User: The target is actin-related protein 2/3 complex subunit 5 from Basidiomycota.

Target sequence: MDNFRKIDIDQYDEDAITNEELVEPYPKSAEDALVEAKAKSTEVRTLIGRGDTAGALSLVLSDYPYGPEVEDAKHVTLQSLLEIVNSTKSSDISNAVKSISIDQRDALMKYLYKGLELGGEREGINCAVLLGWHERLTEVAGTGCIVRVLSDRRRV

Starting nanobody, numbered sequentially along the chain: QVQLVESGGGSVQAGGSLRLSCAASGYTHNLPIMGWFRQAPGKEREGVAALLRVSGRTYYADSVKGRFTVSLDNAKNTVYLQMNSLKPEDTALYYCAASRRFNPRYVFKPNSYYWGQGTQVTVSA

Predicted structure:
Amino acid sequence: MDNFRKIDIDQYDEDAITNEELVEPYPKSAEDALVEAKAKSTEVRTLIGRGDTAGALSLVLSDYPYGPEVEDAKHVTLQSLLEIVNSTKSSDISNAVKSISIDQRDALMKYLYKGLELGGEREGINCAVLLGWHERLTEVAGTGCIVRVLSDRRRV
Amino acid sequence: QVQLVESGGGSVQAGGSLRLSCAASGYTHNLPIMGWFRQAPGKEREGVAALLRVSGRTYYADSVKGRFTVSLDNAKNTVYLQMNSLKPEDTALYYCAASRRFNPRYVFKPNSYYWGQGTQVTVSA
């Protein structure tokens, strides 16, 4: 019995399995991902100017870049997300979150955690704003969202 | 699941007009692009018109610009293609399409995850 599981574990060797091997690779080149992220950033600013938070979130959170090969696109996307959350009145957060899909709520939660992580390292990130969004998102999406995000290997 | 159902195809003489409709149902919130492609016999499917749902920004193939107009009714989740000044070259099977990707360089590359069944448009001389 011991041989059954221990041999399989030894043969698997966790060094041979990476996060990317457990998740479908992000399917775009770094250059194409950056072009898309910049195009979305432009549209996000237009949508913010109209007060359309849900539209801006829906756009930036659709087909978002992840993984180690697309760092520039990830940076542009995070900045767009931060622009949305910093520009949104607290009273509008719940409606914006209710207006996006379950998958987009999970993506938003990943970005909130990323922003909170960076807020301990960088000036210019308002963690109080991010925590306010986290609270409202948790109320709408439930704790299952948090569990899915904490186990999601697609790094933003 | 997303379902796209086209209607409004038919036969018309050159110079005429038709209006295609595509009703979308199911989970469409993650589909920023909706639009129209067409395929003439013996040719590859090509992009015609597309719309970014959240902003209303539109895109047109050069061959239809000024003659075709794409629009969206958000309340009915329905995209329309108004086709004016039709030419025999516009004869094709027209497909509604939706995509979760937005890249302006590739809006007419068929990277859609969802297609309708198509509706025939025939323009006689």
């Amino acid at each position: 019995m011991d041989n059954f599981r221990k041999i399989d574990i030894d043969q698997y060797d966790e060094d041979a399995i990476t996060n990317e091997e457990l998740v479908e690779p992000y399917p775009k080149s770094a250059e194409d991902a950056l072009v898309e992220a910049k195009a979305k950033s432009t549209e996000v600013r237009t949508l913010i100017g109209r007060g359309d938070t849900a539209g801006a979130l829906s756009l930036v959170l659709s087909d978002y870049p992840y993984g180690p090969e697309v760092e520039d696109a990830k940076h542009v996307t995070l900045q767009s997300l931060l622009e949305i959350v910093n520009s949104t009145k607290s009273s509008d957060i719940s409606n914006a979150v209710k207006s996006i899909s379950i998958d987009q709520r999970d993506a938003l939660m990943k970005y909130l955690y990323k922003g909170l992580e960076l807020g301990g390292e960088r000036e210019g990130i308002n963690c109080a704003v991010l925590l306010g969004w986290h609270e409202r998102l948790t109320e709408v999406a439930g704790t299952g969202c948090i569990v899915r995000v904490l186990s999601d290997r697609r790094r933003v | 699941q997303v379902q796209l159902v086209e209607s409004g195809g038919g036969s018309v003489q050159a110079g005429g007009s038709l209006r295609l409709s595509c009703a979308a149902s199911g989970y469409t919130h993650n589909l920023p692009i909706m639009g129209w492609f067409r395929q003439a016999p013996g040719k590859e499917r090509e992009g015609v018109a597309a719309l970014l749902r959240v902003s209303g920004r539109t895109y047109y193939a050069d061959s239809v610009k000024g003659r075709f107009t794409v629009s969206l009714d958000n309340a009915k989740n329905t995209v329309y293609l108004q086709m004016n000044s039709l030419k025999p070259e516009d004869t094709a099977l027209y497909y509604c399409a939706a995509s979760r990707r937005f890249n302006p360089r590739y809006v007419f590359k068929p990277n859609s995850y969802y297609w309708g069944q198509g509706t025939q448009v025939t323009v006689s001389a």

Reply: All structures and outcomes here are computed predictions, and none has been checked by experiment.

User: If we make S55→G/F102→P in the binder, do we lose affinity?

Reply: Yes, predicted affinity falls sharply. In the parent sequence, S55 in CDR2 hydrogen-bonds to target E43 and has a backbone hydrogen bond with target R50. F102 in CDR3 lies against target A39, K40, E43 and L59, with a backbone hydrogen bond to E36. The mutant cannot be placed reliably on the target, and either substitution could be responsible.

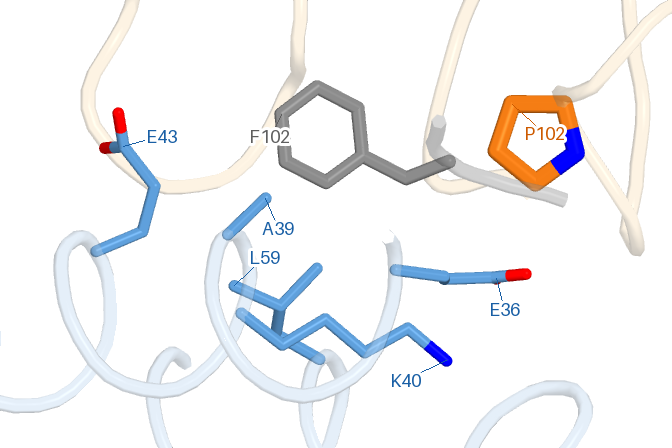
F102→P overlaid on the parent's pose, with the old side chain gray, the new one orange, and target E36, A39, K40, E43 and L59 blue. The close-ups each come from a single predicted structure, whose polar contacts are dashed; the description keeps to bonds found in a majority of the models.

User: Tell me what F102→L alone does to affinity for the target.

Reply: It greatly lowers predicted affinity, leaving no well-defined binding mode. Leucine is still hydrophobic, so the patch around target A39 and L59 probably needs the broad, flat ring as well.

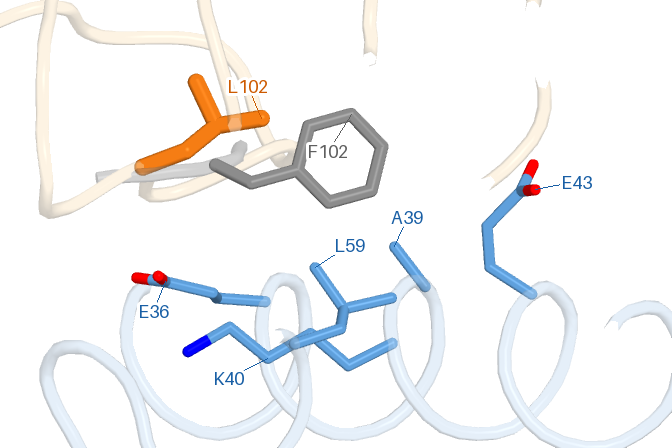
F102→L overlaid on the parent's pose, with target E36, A39, K40, E43 and L59.

User: So if I introduce F102→R, does binding go down?

Reply: Yes, it is predicted to drop steeply. Arginine might seem a partner for target E36 or E43, but no dependable complex emerges. A flexible, charged side chain likely replaces the ring's nonpolar contacts poorly.

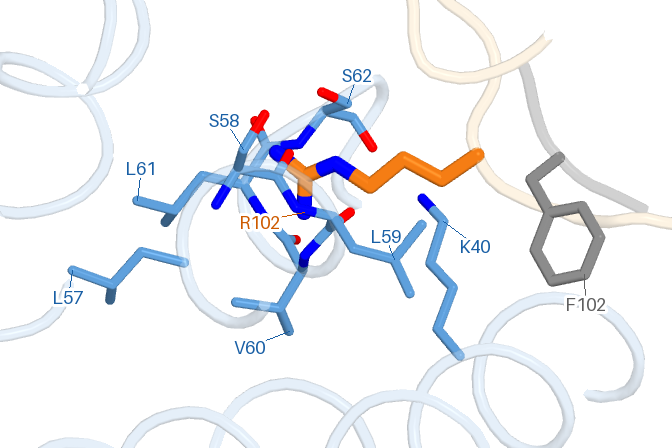
F102→R overlaid on the parent's pose, with target K40 and the stretch from L57 to S62.

User: If you tried N103→H in the binder, what outcome for binding would you anticipate?

Reply: Essentially no predicted change. N103 in CDR3 rests against target E36, and histidine reaches target V35 too. Meanwhile, binder R105 loses its salt bridge to target D32, and binder Y106 stops packing against that residue. The gains and losses may cancel, and the parent keeps N103.

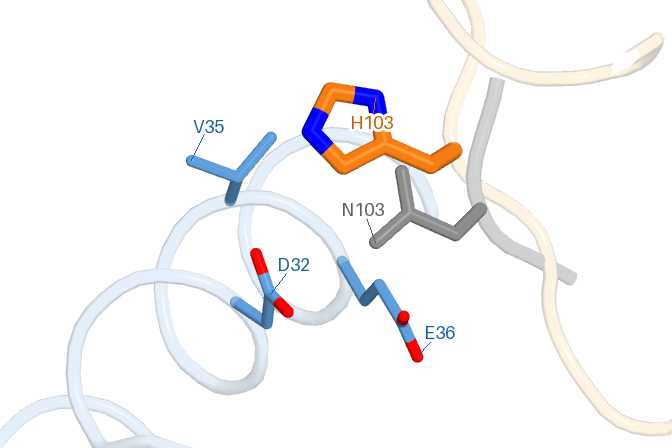
N103→H beside target D32, V35 and E36.

User: If we make R101→L, do we lose affinity?

Reply: Yes, modelled affinity falls. R101 in CDR3 forms a salt bridge with target D63, while also lying against the positively charged target K28. Leucine would remove that possible repulsion, but the mutant's placement is uncertain. Pairing with the target's acidic surface appears to matter more.

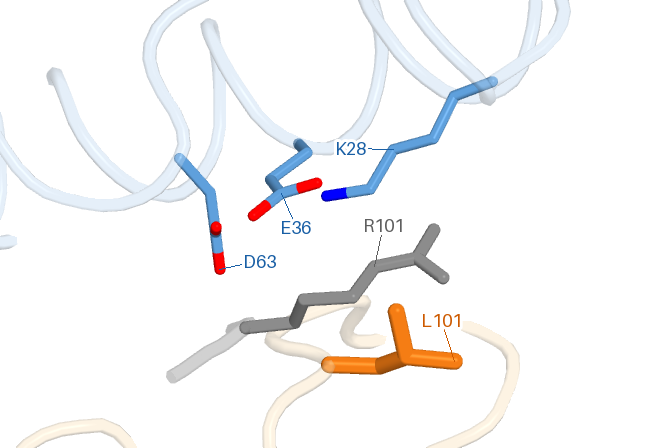
R101→L with target K28, E36 and D63.

User: Tell me what N103→G does to affinity.

Reply: It lowers computed affinity a great deal. Glycine has no side chain to lay against target E36, and no clear docking remains. Since histidine is tolerated, this position may need some side-chain bulk, or glycine may make CDR3 too flexible.

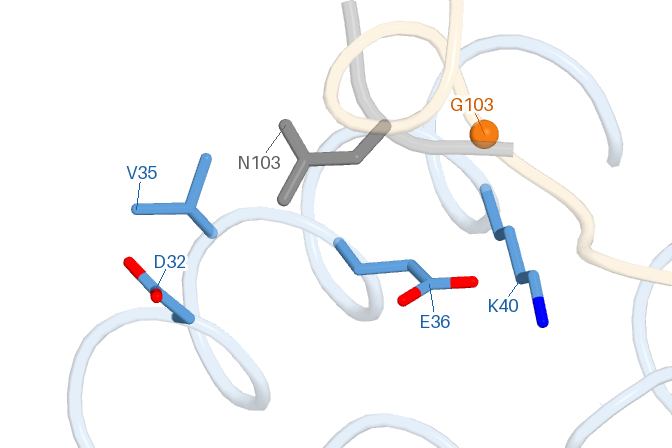
N103→G overlaid on the parent's pose, with target D32, V35, E36 and K40.

User: So if I introduce S55→N, does binding go down?

Reply: Yes, predicted binding drops heavily, with no trustworthy bound structure. Asparagine can form hydrogen bonds too, but it is larger and may not fit where serine engages target E43 and R50.

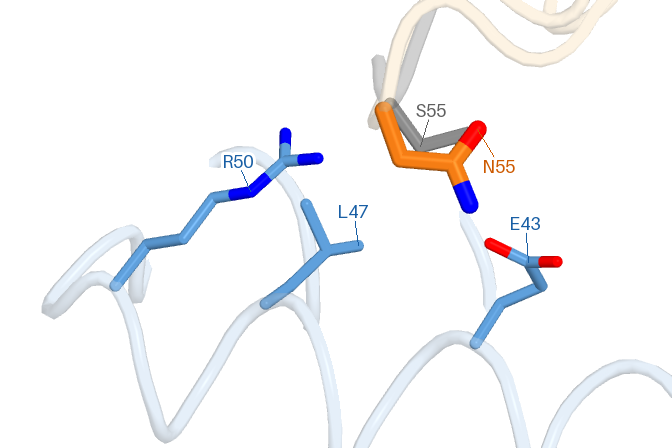
S55→N overlaid on the parent's pose, with target E43, L47 and R50.

User: If you tried L52→I, what would you anticipate for binding?

Reply: A predicted improvement, and this mutant becomes the parent sequence. Both side chains touch target E43 from CDR2, so the contact changes lie elsewhere. Binder R57 gains a hydrogen bond to target T46, and binder R101 gains salt bridges to target D32 and E36. Binder H29 loses its backbone hydrogen bond to target S58, while the R105 salt bridge and Y106 packing with target D32 also go. Isoleucine branches closer to the backbone, which may shift how the loops sit.

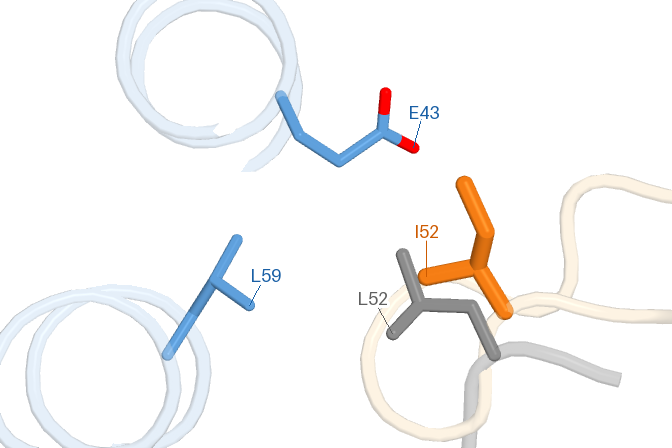
L52→I with target E43 and L59.

User: If we make V54→G in this new parent, do we lose affinity?

Reply: Yes, a large loss is predicted. V54 in CDR2 makes hydrophobic contact with target L59, and the mutant has no settled position on the target. Glycine probably both removes that packing and loosens the loop.

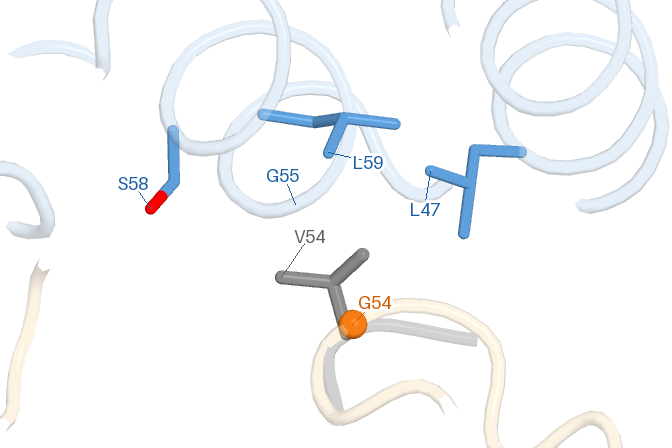
V54→G overlaid on the parent's pose, with target L47, G55, S58 and L59.

User: Tell me what R57→N does to affinity.

Reply: It lowers expected affinity severely. R57 in CDR2 has a salt bridge to target E43 and a hydrogen bond to target T46. Asparagine lacks both the charge and the reach, which may explain why the complex is no longer well defined.

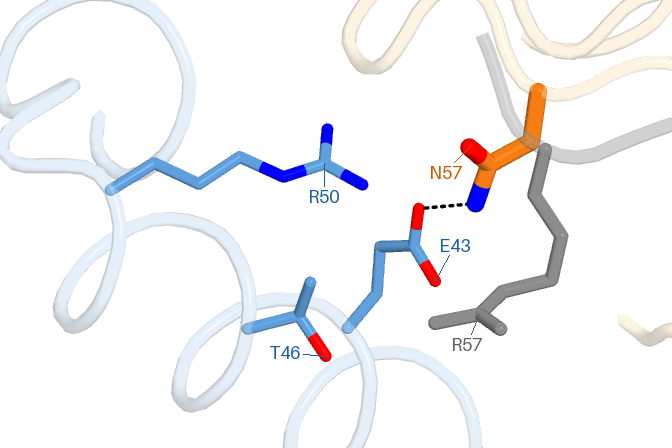
R57→N with target E43, T46 and R50.

User: So if I introduce F102→Y, does binding go down?

Reply: Yes, modelled binding drops sharply, and the docking becomes unreliable. Tyrosine keeps the ring, but its hydroxyl may be crowded or poorly solvated among target A39, K40, E43 and L59. Together with the leucine and arginine mutants, this suggests a site closely fitted to phenylalanine.

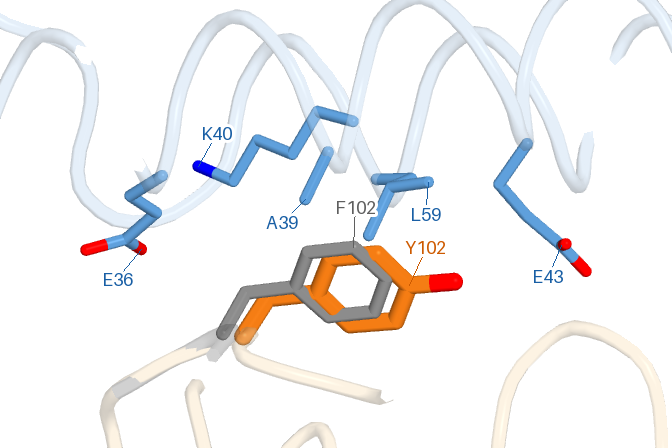
F102→Y with target E36, A39, K40, E43 and L59.

User: If you tried P32→L in the binder, what outcome would you anticipate?

Reply: An improvement in predicted binding. P32 in CDR1 only grazes target L59, whereas leucine packs against both target L59 and S62. The longer nonpolar side chain seems to extend the hydrophobic contact made by binder V54 and F102. The parent sequence now carries P32→L/L52→I.

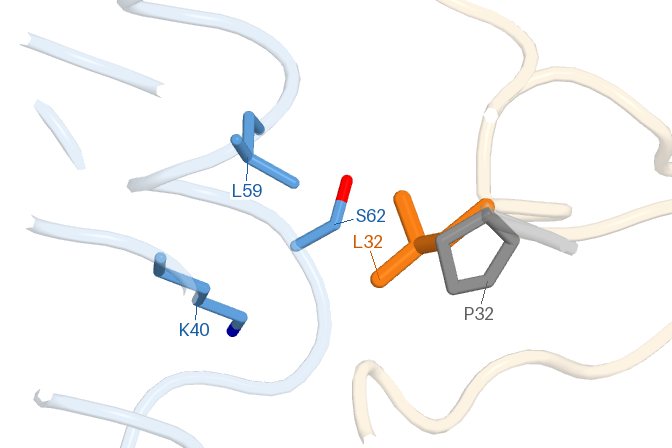
P32→L with target K40, L59 and S62.

User: If we make H29→N/Y106→L, do we lose affinity?

Reply: No, predicted affinity is about the same. H29 in CDR1 rests on target S101, which asparagine only brushes. At binder position 106 in CDR3, neither tyrosine nor leucine holds a consistent target contact. The pair brings no evident benefit, so the parent is unchanged.

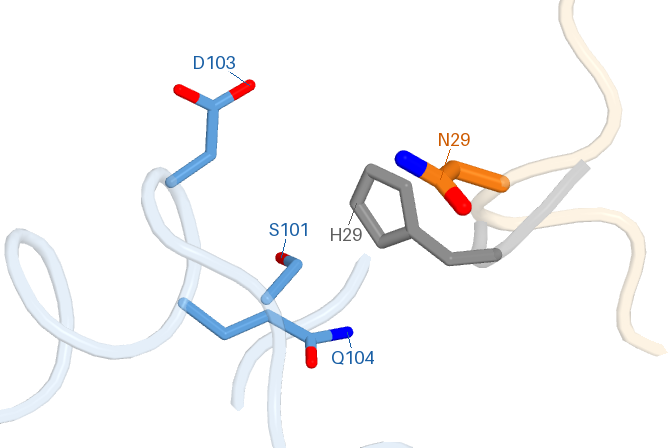
H29→N with target S101, D103 and Q104.

User: Tell me what L31→I does to affinity.

Reply: It leaves computed affinity essentially unchanged. Neither side chain at this CDR1 position engages the target persistently, which may be why the conservative swap matters little. L31 stays.

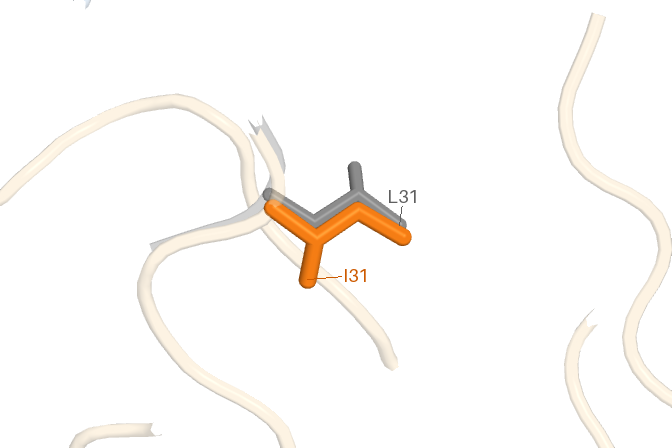
L31→I, with no target residue near enough to draw.

User: So if I introduce R105→A, does binding go down?

Reply: No, it is predicted to go up, and the substitution joins the parent sequence. R105 in CDR3 has already lost its salt bridge to target D32, and neither it nor alanine keeps a regular contact. The contacts do not explain this gain.

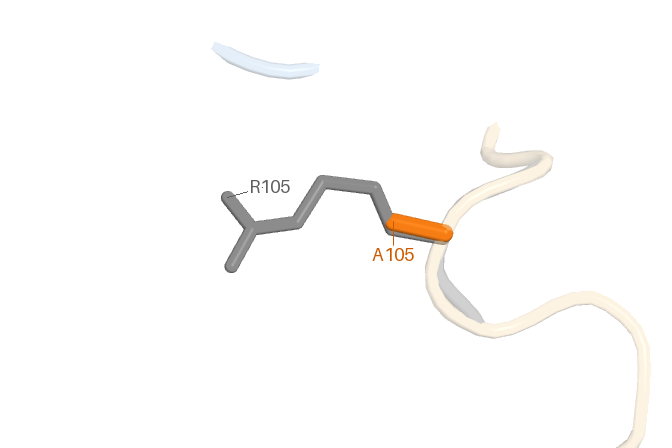
R105→A, with no target residue near enough to draw.

User: If you tried N30→D/Y106→L, what would you anticipate for binding?

Reply: A predicted improvement, so both are carried forward. Binder residue 30 in CDR1 just skims target S62 before and after, and binder residue 106 has no lasting contact either way. Binder N103 and P104 actually lose their packing on target E36 and A39, respectively, so the contacts offer no clear reason. Y106→L also appears in the neutral pair with H29→N, but neither current substitution is tested alone, so the credit stays with the pair.

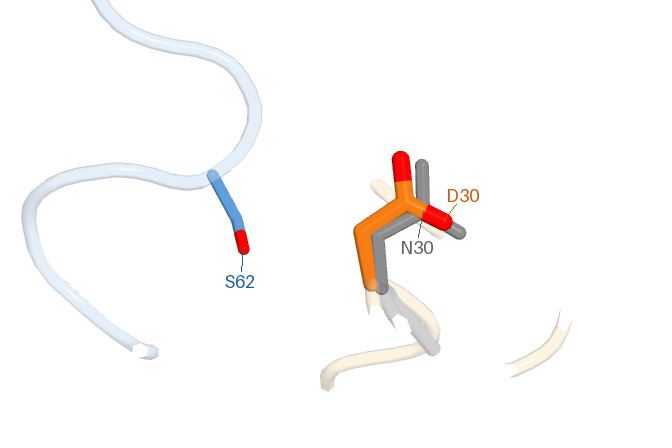
N30→D beside target S62.

User: Which design is best overall?

Reply: The one carrying N30→D/P32→L/L52→I/R105→A/Y106→L. It is predicted to bind far better than the starting nanobody, with a confidently modelled interface.

Its sequence: QVQLVESGGGSVQAGGSLRLSCAASGYTHDLLIMGWFRQAPGKEREGVAALIRVSGRTYYADSVKGRFTVSLDNAKNTVYLQMNSLKPEDTALYYCAASRRFNPALVFKPNSYYWGQGTQVTVSA

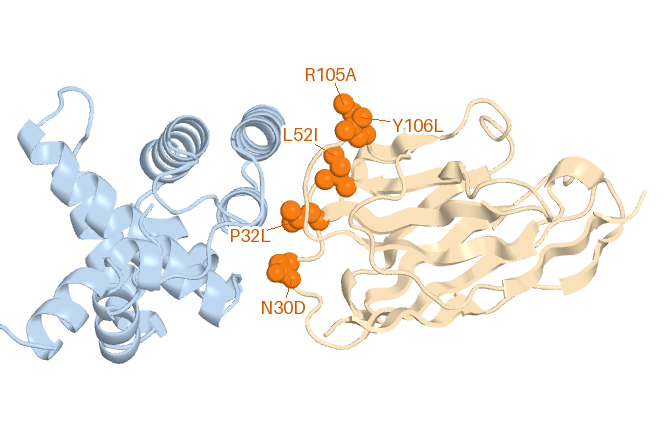
The whole final complex, with the target pale blue, the binder pale orange and the side chains that differ from the start as orange spheres.

User: What does this target want from a binder?

Reply: The predictions favor a hydrophobic cluster around target L59. On the binder, that means phenylalanine at 102, which also covers target A39, K40 and E43, together with valine at 54 and leucine at 32.

Around this cluster they favor polar and positive side chains facing the target's acidic helix. A small serine at binder 55 hydrogen-bonds to target E43, arginine at binder 57 pairs with the same glutamate, and arginine at binder 101 pairs with target D32 and E36. Isoleucine is preferred over leucine at binder 52, possibly for how it positions the loops.

Binder positions with little target contact leave more room for change: A105 and the D30/L106 pair are favored, though the contacts do not show why. The predictions argue against replacing F102, even with leucine or tyrosine, enlarging S55 to asparagine, removing the charge of R57 or R101, or putting glycine at binder 54 or 103.